The target was a DUF3151 domain-containing protein from Actinomycetes, or possibly one domain of it. Its site was a largely helical surface, with exposed hydrophobic side chains among acidic, polar and arginine residues.

Target sequence: MSSDNDLKLSAPKPELGGNLLGPEPTLLPEDGPDEAVSQAFGEGRDLRAIAAEHPTSSLAWAMLADESMLDGDVVAAYAFARVGYHRGLDALRRAGWRGQGPVPADHAPNRGFLQCLVILGRAAEMIGEDDEVARINDFIRDCDPSLVAPAEGGCCGGACCS

Starting 80-residue minibinder: MKLSKKAIIRKYVQEGKKIFLENGAKLSAEEVLEKLIPLIKEEYKEELRKGIIDEEYAGSILLDFLDILISSYIKKEKNQ

Here is the predicted structure of the unmutated complex.
């Protein structure tokens, strides 16, 4: 198992910063703050109070950003998503992330961070920050390519049109 | 409009939780949303008709919030 995966991983990947095997997926811990955030939200508690109680939860900031987007407050959504993105980066680094490699969306504790990235990209697009949109989309693709259709070939030719 | 868009989302997250539990805690977030849509359309049909509430966008946020709640419930049940 490992030898076949090692061969495939080393053959197709570019050489980046001395990474000989390709980066392992980073999986945020199951016992982080997101469960308390989700429970408090389900009980009807105010999201700003929840974020103040759990400021390290990317999920809490993502939910605030979503509500801001619904109300048309793109700048607030940008700000909340940016905070959650940075809190998520801190958590990823504590879990072994070294600036690159997969952050799989099918691992539920990773979703708050990825949600902040998606919202941040959307808010950046709405304010016209095109270089940031491109950077964020590249980063989302590095984390989990299933979240972003290939910009050059797949999205407009297939997935975007369906 | 009776409630802010945030309050509407929070209201229907709670209604979705009831639907989820009443159906044996087995529905997906998408299936719960499908059951909520007729209720929302009946209550807010004028706001939707006038474009005050963007149905597609509000629906996407509600789906995200339902998925968060449902996933937390399922995880909590496995830990018991």

Nothing was measured in the lab: both the structures and the rankings were predicted by computer.

The starting design served as the first reference, and each mutant was built on and compared with the best design so far. The binder met the target through helices 1 and 4. From helix 4, I61, F65 and I68 covered a hydrophobic stretch formed by target F41, L59, M63 and L70, while D67 paired with target R111. Helix 1 laid K5 and I9 against target L70 and offered R10 to target D46 and E67.

The first mutant, K5H with I68E, ranked far lower than the reference. It could not be placed reliably on the target, so only the old contacts offered clues. Binder K5 had leaned on target L70, and I68 on target S38, L59 and M63. A carboxylate would be costly to bury on that mostly nonpolar patch, although the histidine may have contributed too.

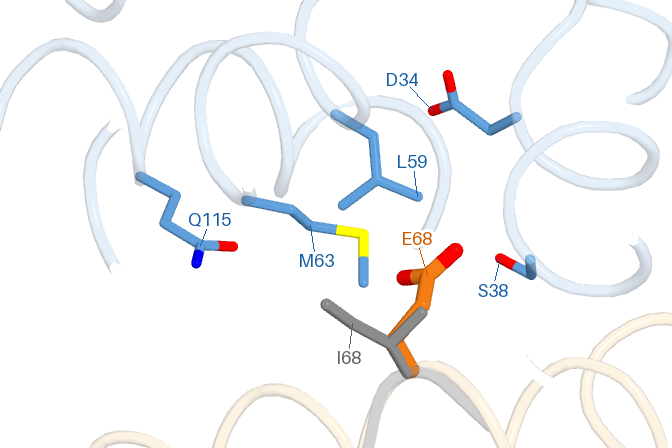
I68E laid onto the reference pose near target S38, L59 and M63, with the old side chain gray, the new one orange and target residues blue. Throughout, dashed lines are the polar contacts of just the one model drawn; the text follows the consensus of the predictions, so the two can differ.

D64K with F65T also ranked far lower, again without a trustworthy pose. Binder D64 had sat near the like charge of target D66, so lysine looked reasonable there. Threonine, however, could hardly fill the space that F65 had occupied against target F41, M63 and E67, and that loss may have outweighed any electrostatic gain.

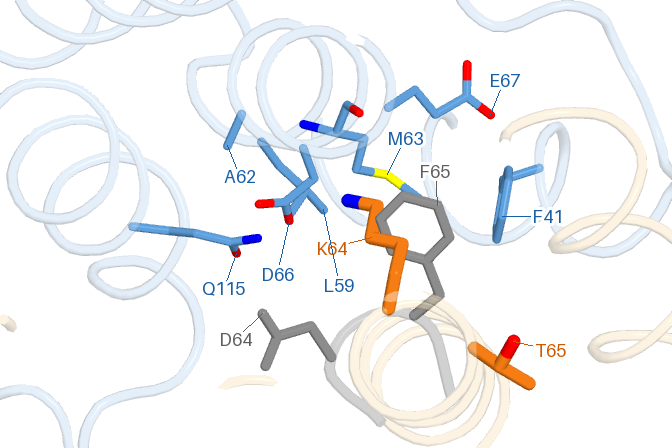
F65T and D64K superposed on the reference pose, with target F41, M63, D66 and E67.

Pairing I61P with S72M sent the ranking far lower, and the binder's position became uncertain. Binder I61 had rested on target D66 and L70, whereas S72 only grazed target E35, S38 and Q39. Proline would shorten the side chain and remove a backbone hydrogen-bond donor from helix 4, making it the likelier, though unproven, cause.

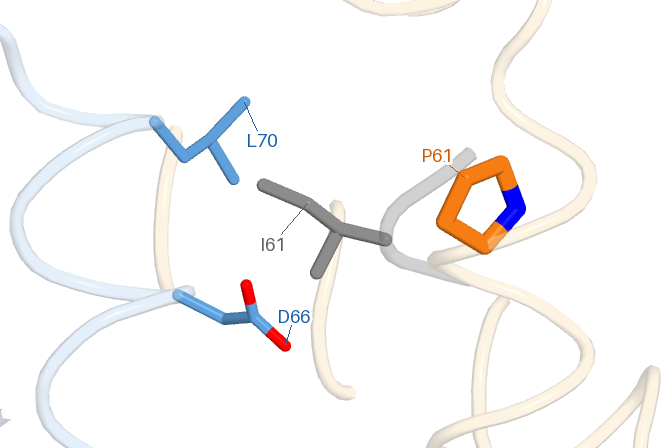
I61P overlaid on the reference pose beside target D66 and L70.

The Y57L and S72F mutant ranked far lower as well, with no dependable complex to inspect. In helix 4, Y57 had spanned target M69, L70 and R122, which leucine might not manage. Meanwhile, phenylalanine brought a bulky ring to a position facing the target's polar E35, S38 and Q39. Either could have hurt.

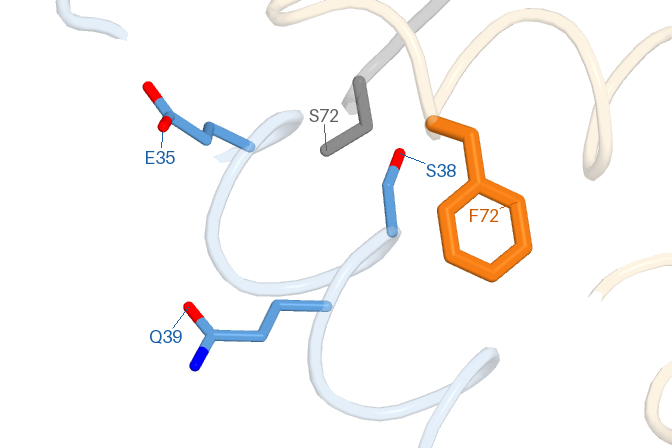
S72F laid onto the reference pose, facing target E35, S38 and Q39.

K5T with D64V ranked lower. Binder T5 kept the contact with target L70 and added a backbone hydrogen bond to target D71. Valine removed the like charge beside target D66 but found no steady partner. These changes looked harmless or helpful, so the contacts did not explain the drop.

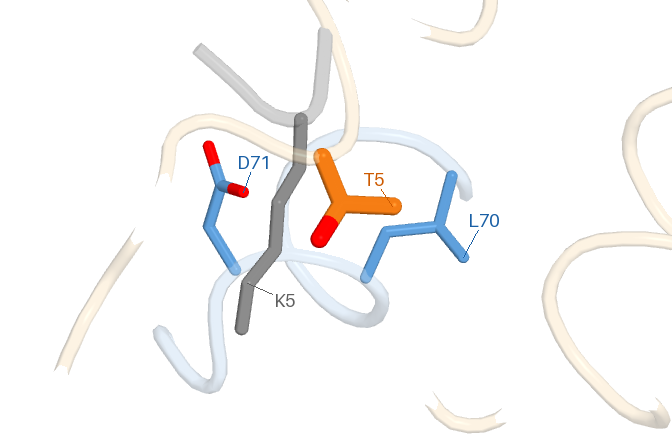
K5T beside target L70 and D71.

Next came V13W with D67E, which ranked far lower. Binder E67 preserved the salt bridge to target R111. In helix 1, V13 had touched target F41, and tryptophan reached target G42 as well. The binder shifted, and its R10 gave up target D46 to contact the side chain and backbone of target F41. The large indole may have pushed the binder into a poorer fit.

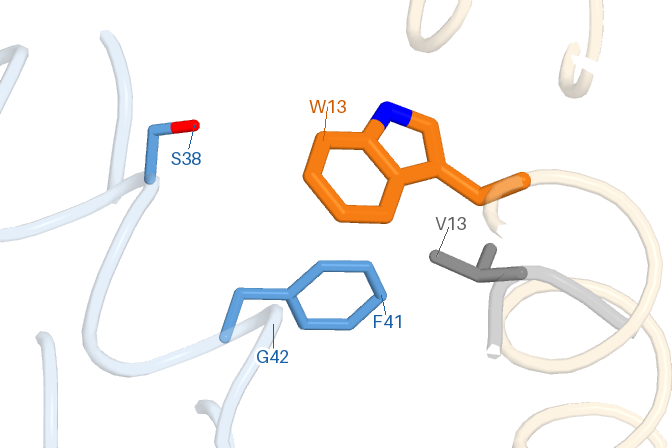
V13W with target S38, F41 and G42.

With I61H and L69S, the design ranked far lower and yielded no credible pose. Both substitutions made the contact face of helix 4 more polar, where I61 had met target D66 and L70, and L69 had covered target G42. Loss of hydrophobic packing was a plausible reason.

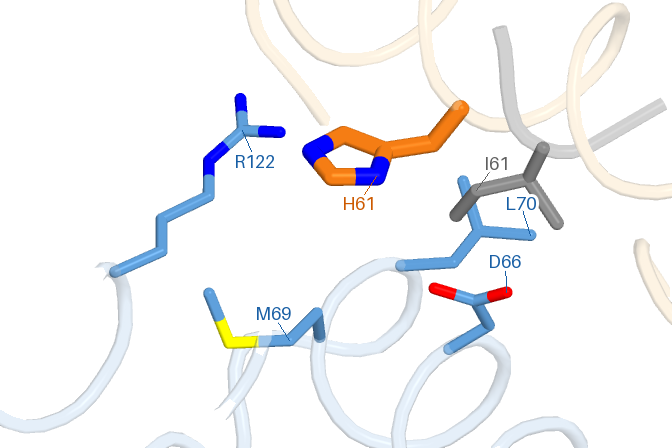
I61H superposed on the reference pose, with target D66, M69, L70 and R122.

F65M with K75H likewise ranked far lower, leaving the docking unresolved. Methionine replaced the rigid ring against target F41 and M63 with a flexible chain. Histidine, shorter and mostly neutral, was unlikely to keep the salt bridge and backbone hydrogen bond that binder K75 had made to target E30.

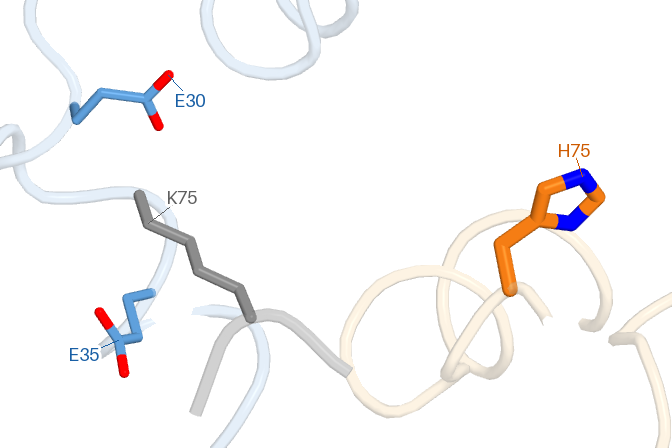
K75H overlaid on the reference pose near target E30 and E35.

K5P with I68P ranked higher and became the reference. Binder P5 touched target D71 as well as L70, while P68 kept only target L59 from the isoleucine's patch. The binder resettled: its I8 reached target L70, I9 met target E67, and K6 took over the bridge to target D46 from R10. Binder Q14 lost its hydrogen bond to target G42, and Y57 left target L70. Proline usually strains the middle of a helix, so the gain perhaps came from the new seating, with neither substitution separately accountable.

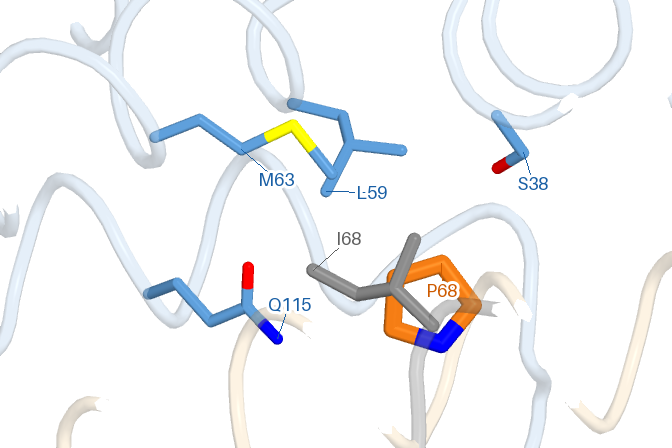
I68P near target S38, L59 and M63.

On that background, Y44D with I52G ranked higher again, and both were carried forward. Position 44, in helix 3, made no lasting target contact before or after, and loop position 52 went from none to just brushing target M126. The pose moved, bringing binder P68 onto target S38 and F41 and switching the K6 bridge from target D46 to D71. Binder P5 left target D71, and I8 left target L70. The benefit was probably indirect, possibly through a more flexible loop.

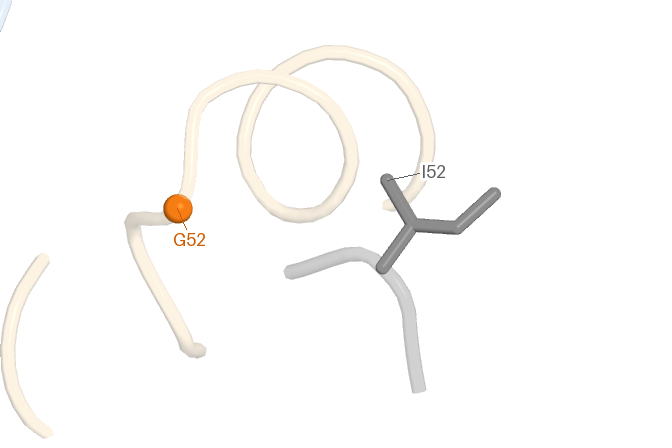
I52G, with the previous binder laid onto the new pose and no target residue near enough to draw.

Y57W with P68F ranked far lower. Tryptophan kept the tyrosine's partners, target M69 and R122. Binder F68 added target V37, L47 and L59 to the proline's S38, F41 and M63, while binder K75 lost a salt bridge to target E35. The extra bulk may have disturbed the seating of helix 4, but the contacts hardly accounted for so large a fall.

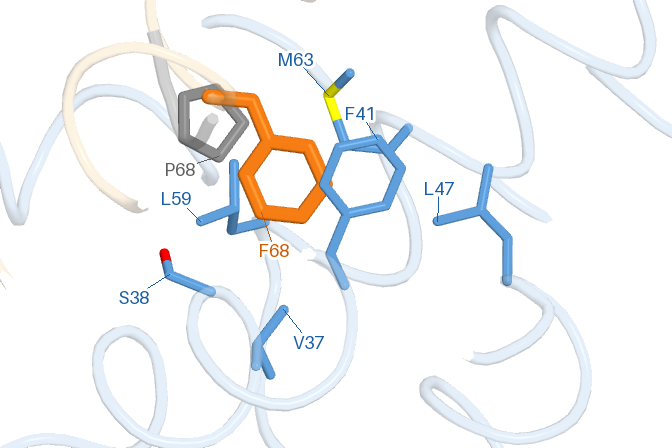
P68F among target V37, S38, F41, L47, L59 and M63.

K6R with F65W ranked about level with the reference and was not kept. Binder R6 bridged to target E67 as well as D71, and W65 extended the phenylalanine's contacts with target F41, M63 and D66 to L47, E67 and L70. The pose shifted, costing binder D64 a hydrogen bond to target Q115 and moving P68 from target F41 to L59. A larger aromatic seemed tolerated, with gains and losses perhaps cancelling.

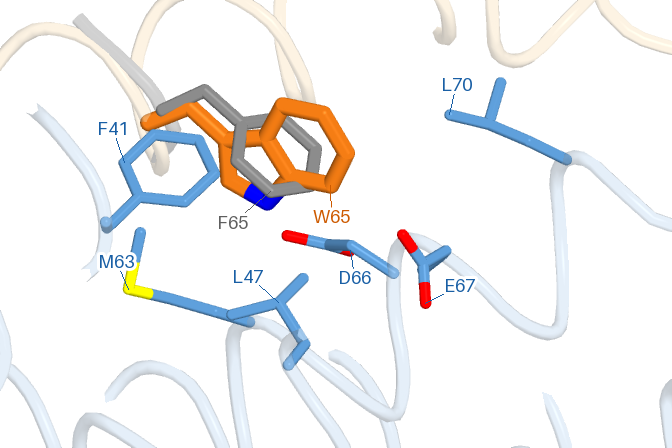
F65W against target F41, L47, M63, D66, E67 and L70.

F65R with N79S ranked far lower. Position 79, at the end of helix 4, had no stable target contact in either form, which pointed toward the arginine. Binder R65 still touched target F41, bridged to target E67 and hydrogen-bonded to the backbone of target M63. Those polar links apparently could not replace an aromatic ring on this hydrophobic patch.

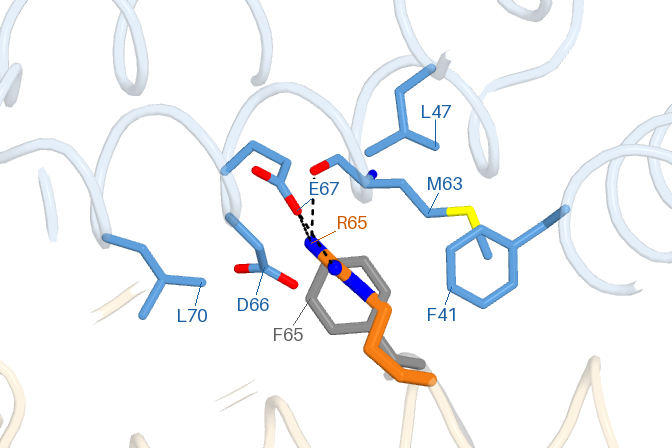
F65R with target F41, M63, D66 and E67.

D64I with N76 in place of lysine (K76N) ranked higher, giving a new reference. Binder D64 had hydrogen-bonded to target Q115 but lay against the negative target D66. Isoleucine removed that repulsion and nestled against target L59, R111 and Q115. Valine had found no such contacts earlier, though it was smaller and sat in a different background. Binder N76 hydrogen-bonded to target Q39, where lysine had merely skimmed target E43. Binder Y57 also gained target I119, and S60 bonded to target Q115, although P68 left target F41. Either substitution could have driven the improvement.

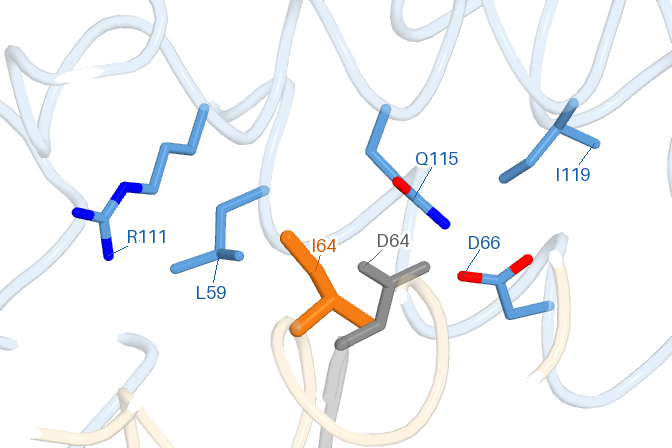
D64I among target L59, D66, R111 and Q115.

I9T with I64W ranked far lower. Binder T9 still touched target L70, but with less nonpolar surface than isoleucine. W64 kept target R111 and Q115, hydrogen-bonding to the latter, yet lost target L59. Binder I61 came off target D66, and F65 off target L47, suggesting that the indole had lifted its neighbours away.

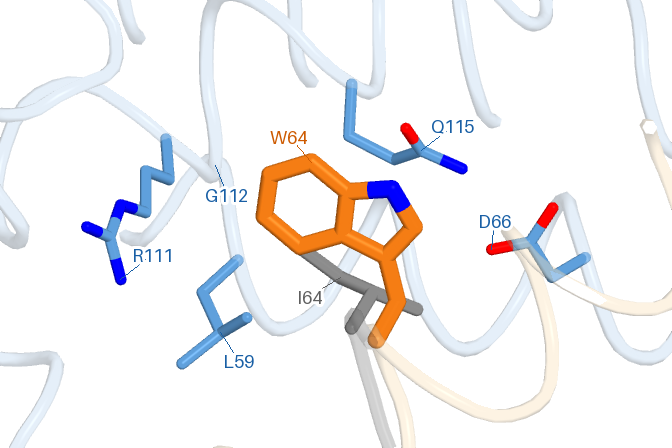
I64W near target L59, D66, R111 and Q115.

The best design carried K5P, Y44D, I52G, D64I, I68P and K76N. It ranked far higher than the start and had a confidently predicted interface.

Final sequence: MKLSPKAIIRKYVQEGKKIFLENGAKLSAEEVLEKLIPLIKEEDKEELRKGGIDEEYAGSILLIFLDPLISSYIKNEKNQ

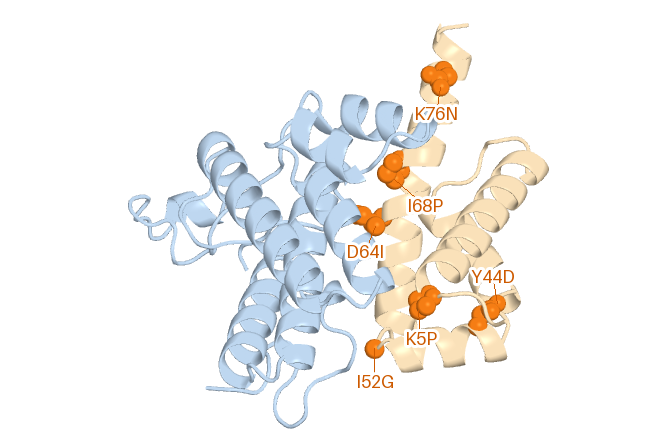
The final complex, with the target pale blue, the binder pale orange and side chains that differ from the start as orange spheres.

Overall, the predictions favored a hydrophobic face on binder helix 4: an aromatic at 65 over target F41, L47 and M63, isoleucine at 61 against target L70, isoleucine at 64 by target L59, and a compact proline at 68. Binder Y57 extended this face across target M69, V118, I119 and R122, while P5 and I9 helped cover target L70.

Around that core, the favored design matched charges. Binder K6, R10 and K75 paired with target D71, E67 and E35, respectively; binder E30 and D67 met target R111; and binder D54 and E56 met target R122. Small polar residues supplied hydrogen bonds, from S60 to target Q115 and from S72 and N76 to target Q39. Because substitutions came in pairs, the warnings were tentative, but the predictions disfavored nonaromatic residues at 65, proline or histidine at 61, glutamate at 68, and added bulk at 13, 64, 68 or 72, even where it brought new contacts.